The target was an AAA domain-containing protein from Pseudomonadota.

Target sequence: MTPADNEIAEQQNFVDFNSILYTPQYAAGCFGLTTRRLMAIEEEHGLDIKRIKRGSSTSRVYTASDLFNIAALRRSLGHLKPIGRQIVASTFVPKGGTAKTTTAVNLAISAQFAGFKTLIIDNDPQGDTSNMLGYDPDLSTEDLVDMNIPSDRLVDGHFGNLLSPLLRMKPFSEKNLADVIKKPFGENGIHLIPADTYLEDLAVALDASNNSDMWYARFIEDANAGKLPGCDLSVYDLIIIDNAPAGSRLTKNSVAASDLLLCPVRMDKFSFRALLRLHEWCARFAKEYSYAPALMAVPTMFIRKRARLLANLQSLNTLFPGQVTEEKIYFSEDYSKSLDDGIPLMLWKGANSQTIDTARLVFGEILMKIRSLAA

Starting binder sequence: SEKYDRAKAEVEKILDQLEKDGVSKEEIADQRAIHNRIIEIQKEVDANPNMFTKKQLVDYYLNGGTIQ

Co-folded model of the target and the binder:
Amino acid sequence: MTPADNEIAEQQNFVDFNSILYTPQYAAGCFGLTTRRLMAIEEEHGLDIKRIKRGSSTSRVYTASDLFNIAALRRSLGHLKPIGRQIVASTFVPKGGTAKTTTAVNLAISAQFAGFKTLIIDNDPQGDTSNMLGYDPDLSTEDLVDMNIPSDRLVDGHFGNLLSPLLRMKPFSEKNLADVIKKPFGENGIHLIPADTYLEDLAVALDASNNSDMWYARFIEDANAGKLPGCDLSVYDLIIIDNAPAGSRLTKNSVAASDLLLCPVRMDKFSFRALLRLHEWCARFAKEYSYAPALMAVPTMFIRKRARLLANLQSLNTLFPGQVTEEKIYFSEDYSKSLDDGIPLMLWKGANSQTIDTARLVFGEILMKIRSLAA
Amino acid sequence: SEKYDRAKAEVEKILDQLEKDGVSKEEIADQRAIHNRIIEIQKEVDANPNMFTKKQLVDYYLNGGTIQ
Repeated sequence: MTPADNEIAEQQNFVDFNSILYTPQYAAGCFGLTTRRLMAIEEEHGLDIKRIKRGSSTSRVYTASDLFNIAALRRSLGHLKPIGRQIVASTFVPKGGTAKTTTAVNLAISAQFAGFKTLIIDNDPQGDTSNMLGYDPDLSTEDLVDMNIPSDRLVDGHFGNLLSPLLRMKPFSEKNLADVIKKPFGENGIHLIPADTYLEDLAVALDASNNSDMWYARFIEDANAGKLPGCDLSVYDLIIIDNAPAGSRLTKNSVAASDLLLCPVRMDKFSFRALLRLHEWCARFAKEYSYAPALMAVPTMFIRKRARLLANLQSLNTLFPGQVTEEKIYFSEDYSKSLDDGIPLMLWKGANSQTIDTARLVFGEILMKIRSLAA
Repeated sequence: SEKYDRAKAEVEKILDQLEKDGVSKEEIADQRAIHNRIIEIQKEVDANPNMFTKKQLVDYYLNGGTIQ
């Protein structure tokens, strides 16, 4: 009980993810297991899961770190199907917004629970992915001290610092991955390369480069091949890049590096012109390079009994044949409430069962597509 | 071929329902044009499959290699 008596009001903006305690049912749901099967794994392998007293009995409680450590154990035991090769996936919408960031962050968490070693790269100077994971790019060291936020929440580097060895024009100091990477849930959780507004200078540097769209692909290739001392990405099964809106040089580099392009599409604010622009952009890219990532449209803001939204979904399936997820992200206030609390939906205890269950289905479907691409 | 004809037929069904719902003829014409343009773009994309890997593109554009 405690912090409210001794803290200023603005400290309540910080969320310590490990202060959240999950029930066995919630924990088992993250893995698609029964509670009985989860407990058997814990007992067989000697996991020390905290218990709290509930009246005359005790109950297991799990932190976010416990959940990710269990996923890592299951991977090491061979319980989780290995991916055949590294996959790079980009989230992209014609216009910025929380739908792409919500998709990227919650997919990354779902992937980690499914045993994918997952890196998420915030590739938007607005830093929404960083902020959703507890790394507010607008906070200085002094701000963190004043707000009683741990110093490791400082955003003091971004993807541009990692690319610096490859660029002729170097707007950023060179940094190692260890200097930039954030681990909001510990070593066994998802890893983050954060962003801030200075990432806009990377777009300028890329525009000044010859063949300016291929630098992310080059960077990832070199980092996987051991050609970039201090920056080894070969350990990650999945790299998710959350992008700035279309038209950015940052986004074009991300798409060129990607195997899969994930496009959340709002059914409640459906725009045929935006979809036309997306198709035109992809076609021009494919014509220029004779390469394009696979595309997967994800319906969002869906409501079952709304005739207009059903018509929009039908249009989406007609315009993206074989490229739309069967599962949908349904409209739910839980998505906005989780953002208000500063907790990704997949870790937010306030979500009603329908919201979390349908989210698990759509991200499970996307992960099946990712496995298919890796085969 | 046949899948594009099916897509055009599905577009006309969507437009017919919009007309029944009271959408203006001008908006229906605009939507028809957009849908048909998207279908033509899909035909162009389907006709140009990926010929090169990401590594081949990196080699060509940044490392002085040749496209093979």

All structures and binding effects were computed rather than measured, and could be mistaken.

When A7Q was introduced, the predicted result was tighter binding than with the starting design. In the binder's first helix, A7 had only grazed target T318, whereas the longer glutamine hydrogen-bonded to its backbone. Binder Q42 also gained a hydrogen bond to the backbone of target L319. These bonds probably helped secure the binder, and the mutant became the reference.

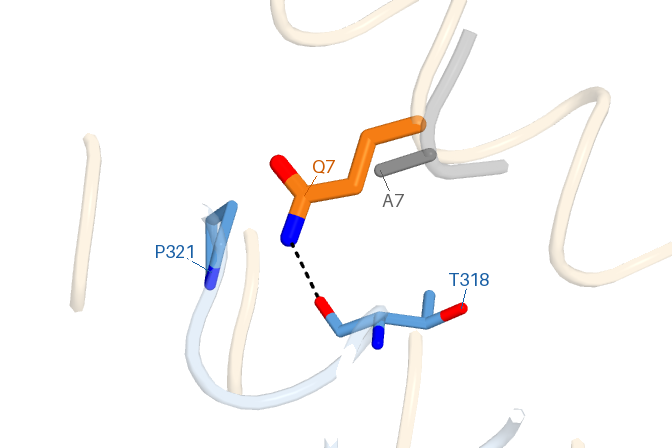
A7Q beside target T318 and P321, with the old side chain gray, the new one orange and target residues blue. Only one of the repeated predictions is pictured each time, with dashes for its possible hydrogen bonds; the text goes by what most predictions agree on, which may be fewer bonds.

The L62F mutant was expected to bind about as avidly as the reference. In helix 3, L62 had rested against target R218, and the phenylalanine additionally reached N211, M214 and W215. The ring apparently fitted, but its wider contact brought no clear benefit, and leucine was retained.

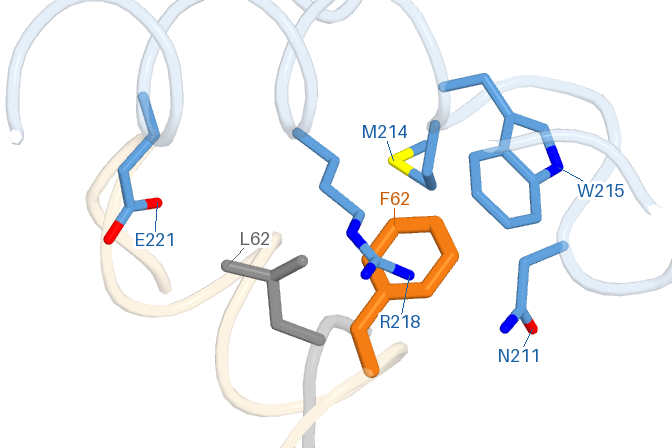
L62F with target N211, M214, W215 and R218.

With K54Y, the binder was predicted to bind far worse. K54, in helix 3, had formed a salt bridge with target D259 and a hydrogen bond to the backbone of A257. Tyrosine lay against target A217, A257 and Y291 but made neither bond, suggesting that aromatic packing could not replace the charged amine.

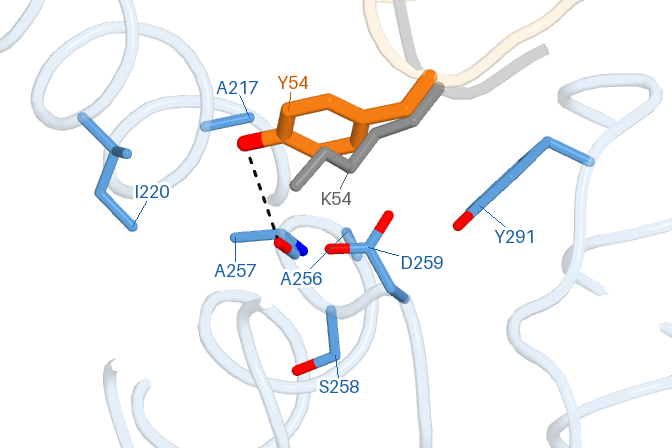
K54Y with target A217, A257, D259 and Y291.

Introducing I14L tightened the modelled binding. In helix 1, isoleucine had touched target Q314, while leucine met both Q314 and S315. Its different branching may have suited this target helix better, even though binder I38 lost contact with target L319. The reference now carried A7Q/I14L.

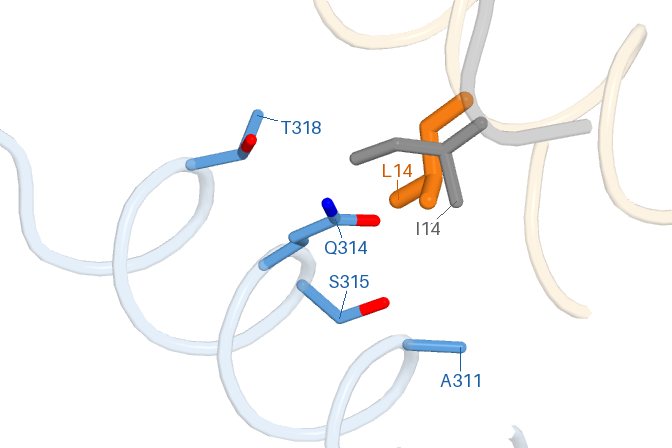
I14L with target A311, Q314, S315 and T318.

The L62I mutant was predicted to bind less avidly than the reference and was set aside. Isoleucine kept the contact with target R218 but exchanged E221 for M214 and W215. These contacts did not explain the decline, although a β-branched residue may have been less comfortable in helix 3.

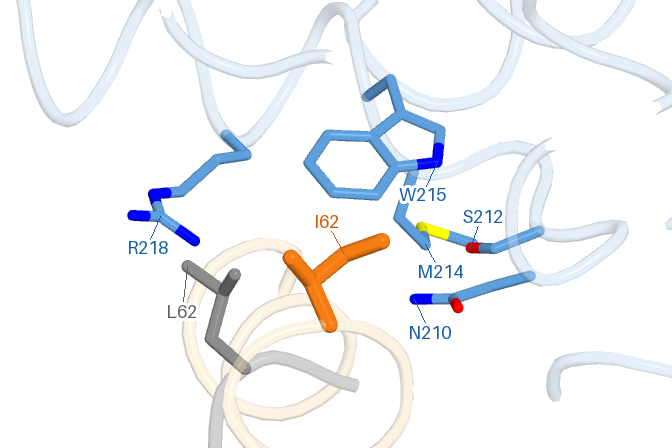
L62I with target M214, W215 and R218, the old binder superimposed on the new pose.

Once K54E was made, computed binding was far worse. No reliable bound arrangement emerged, so the glutamate's contacts were unknown. The charge reversal would presumably have replaced attraction to target D259 with repulsion and removed the hydrogen-bond donor for the A257 backbone.

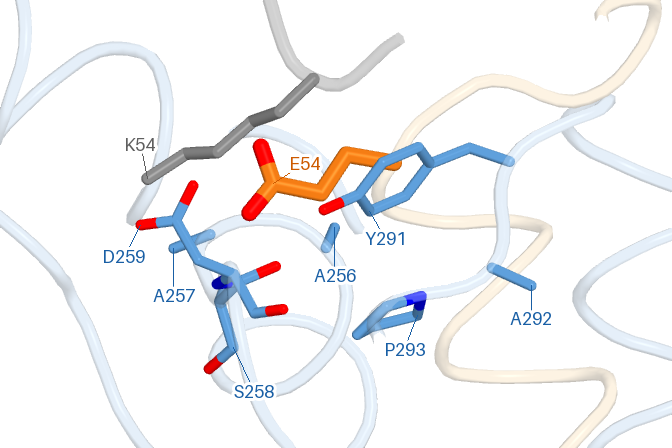
K54E with target A257, D259 and Y291, the mutant superimposed on the earlier design's pose.

Introducing V45F led to much looser predicted binding. Valine, in helix 2, had sat against target A283, whereas phenylalanine lay against A286 and A292 instead. The ring was probably too bulky for the space that valine had filled, and the mutation was not kept.

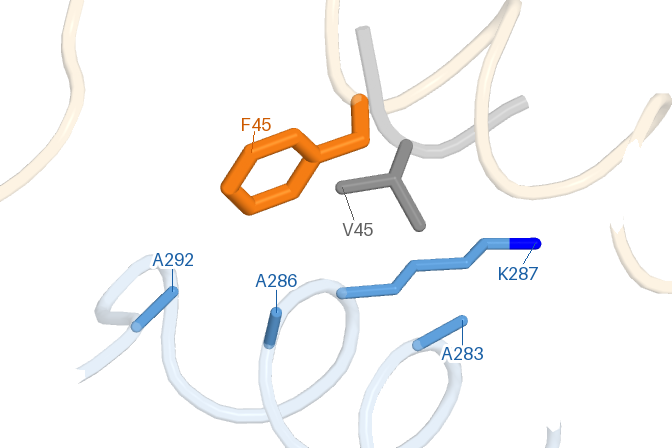
V45F with target A283, A286, K287 and A292.

The K54Y/L57I mutant was expected to bind far less avidly than the reference. In helix 3, K54 had bonded to target A257 and D259, and L57 had made hydrophobic contact with target M214 and Y291. The mutant could not be placed on the target with confidence. K54Y alone had been very damaging and might have accounted for the loss, leaving the effect of L57I unresolved.

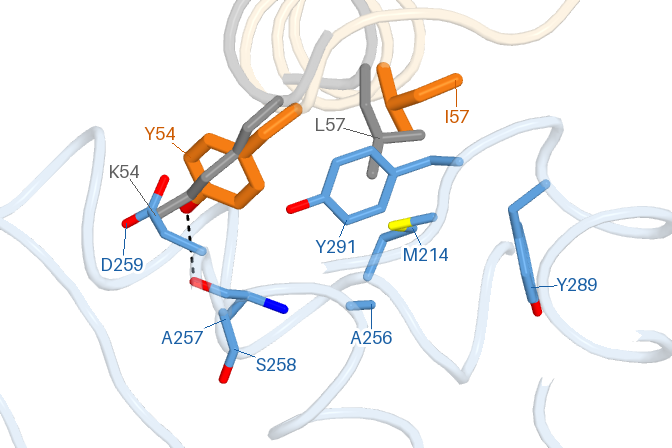
K54Y/L57I with target M214, A257, D259, Y289 and Y291.

With I41L, the binder was modelled as binding worse, so isoleucine stayed. In helix 2, leucine preserved the contacts with target H279 and E280 and added A283. Nothing in these contacts accounted for the loss, which may have reflected a preference for isoleucine's shape.

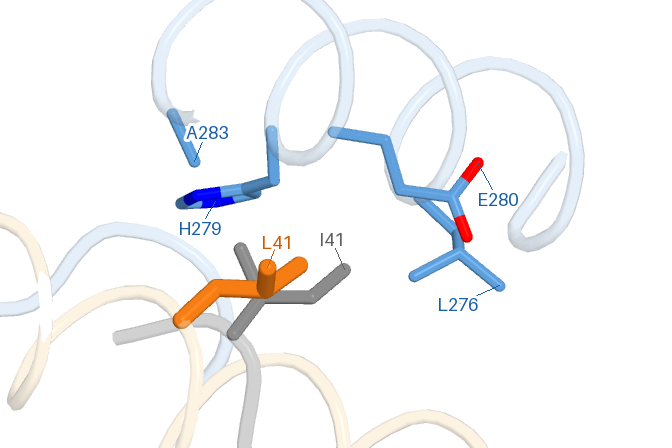
I41L with target L276, H279, E280 and A283.

When the reversion Q7A was introduced, predicted binding became much looser. Alanine could not make glutamine's hydrogen bond to the backbone of target T318 and had no persistent target contact. This supported a role for that bond in holding helix 1, now with L14 present, and Q7 was kept.

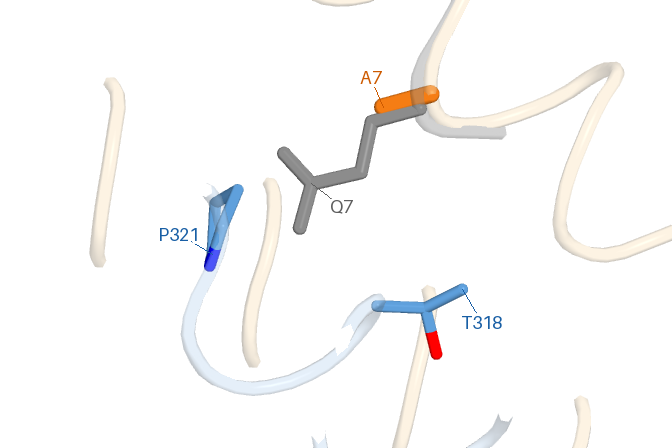
Q7A with target T318 and P321.

The Q31F/N50L mutant was predicted to bind much as the reference did. Binder position 31, in helix 2, touched target F272 with either side chain. In the binder's loop, N50 had only brushed target S290, while leucine lay against S290, Y291 and A292. The added hydrophobic surface gave no net advantage, though opposing effects could not be excluded, and neither mutation was carried forward.

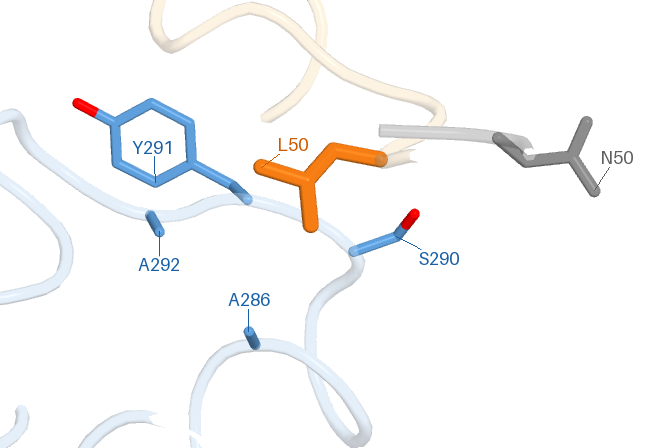
N50L with target A286, S290, Y291 and A292.

With I34Q/F52M, the binder was predicted to bind better, and this mutant became the reference. In helix 2, I34 had contacted target F272, R273 and L276. Glutamine kept only L276 of these but hydrogen-bonded to target E280. In the binder's loop, methionine preserved the backbone-to-backbone hydrogen bond with target S290 while losing phenylalanine's packing there. Pairing an amide with the acidic E280 was a plausible source of the gain, but neither mutation was tested alone.

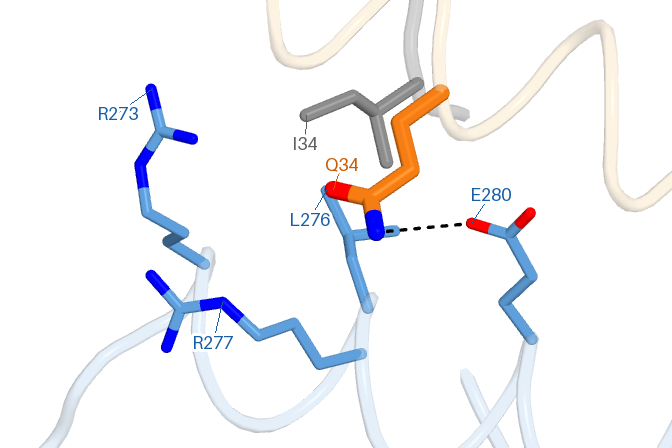
I34Q with target R273, L276, R277 and E280, the old binder superimposed on the new pose.

Introducing I67T left predicted binding roughly steady, and the reference was unchanged. Near the binder's C terminus, isoleucine had scarcely reached target N211, and threonine made no lasting contact. This loop position probably contributed little with either residue.

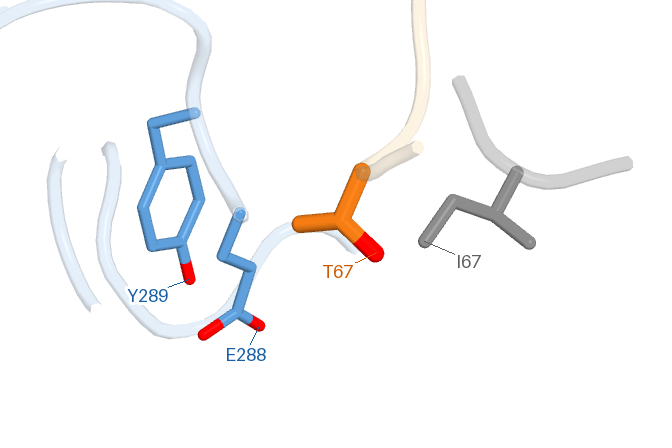
I67T with target E288 and Y289, the old binder superimposed on the new pose.

The best design overall carried A7Q/I14L/I34Q/F52M. Its interface was modelled with confidence, and it was predicted to bind far better than the starting design.

Final binder sequence: SEKYDRQKAEVEKLLDQLEKDGVSKEEIADQRAQHNRIIEIQKEVDANPNMMTKKQLVDYYLNGGTIQ

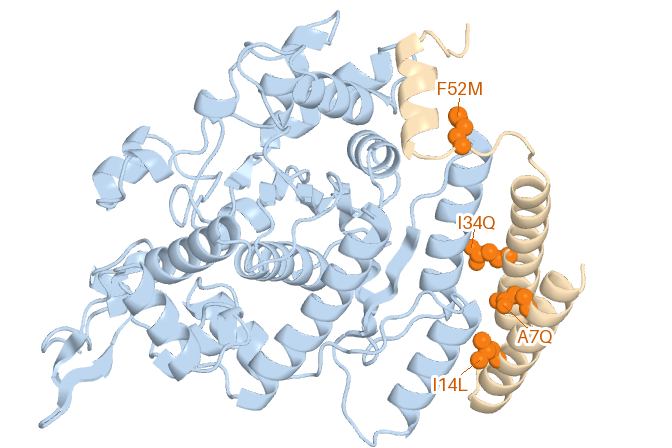
The final complex, with the target pale blue, the binder pale orange and side chains that differ from the start as orange spheres.

Against this target, the predictions favored specific polar bonds combined with closely fitted aliphatic side chains. The clearest preferences were lysine at binder position 54, engaging target D259 and the A257 backbone, and glutamine at binder position 7, reaching the target backbone at T318. For packing, the binder fared best with leucine at 14 against target S315, and with isoleucine at 41 and a compact valine at 45 along the target helix bearing A283. Binder Q34 and M52 were favored as a pair, with hydrogen bonds to target E280 and S290, respectively. Binder position 62, beside target R218, accepted leucine or phenylalanine.

The predictions argued against tyrosine or glutamate at binder position 54, alanine at 7 and a bulky ring at 45. They also cautioned against treating leucine and isoleucine as interchangeable, since leucine was preferred at binder positions 14 and 62 but isoleucine at 41. Touching more of the target did not by itself improve predicted binding.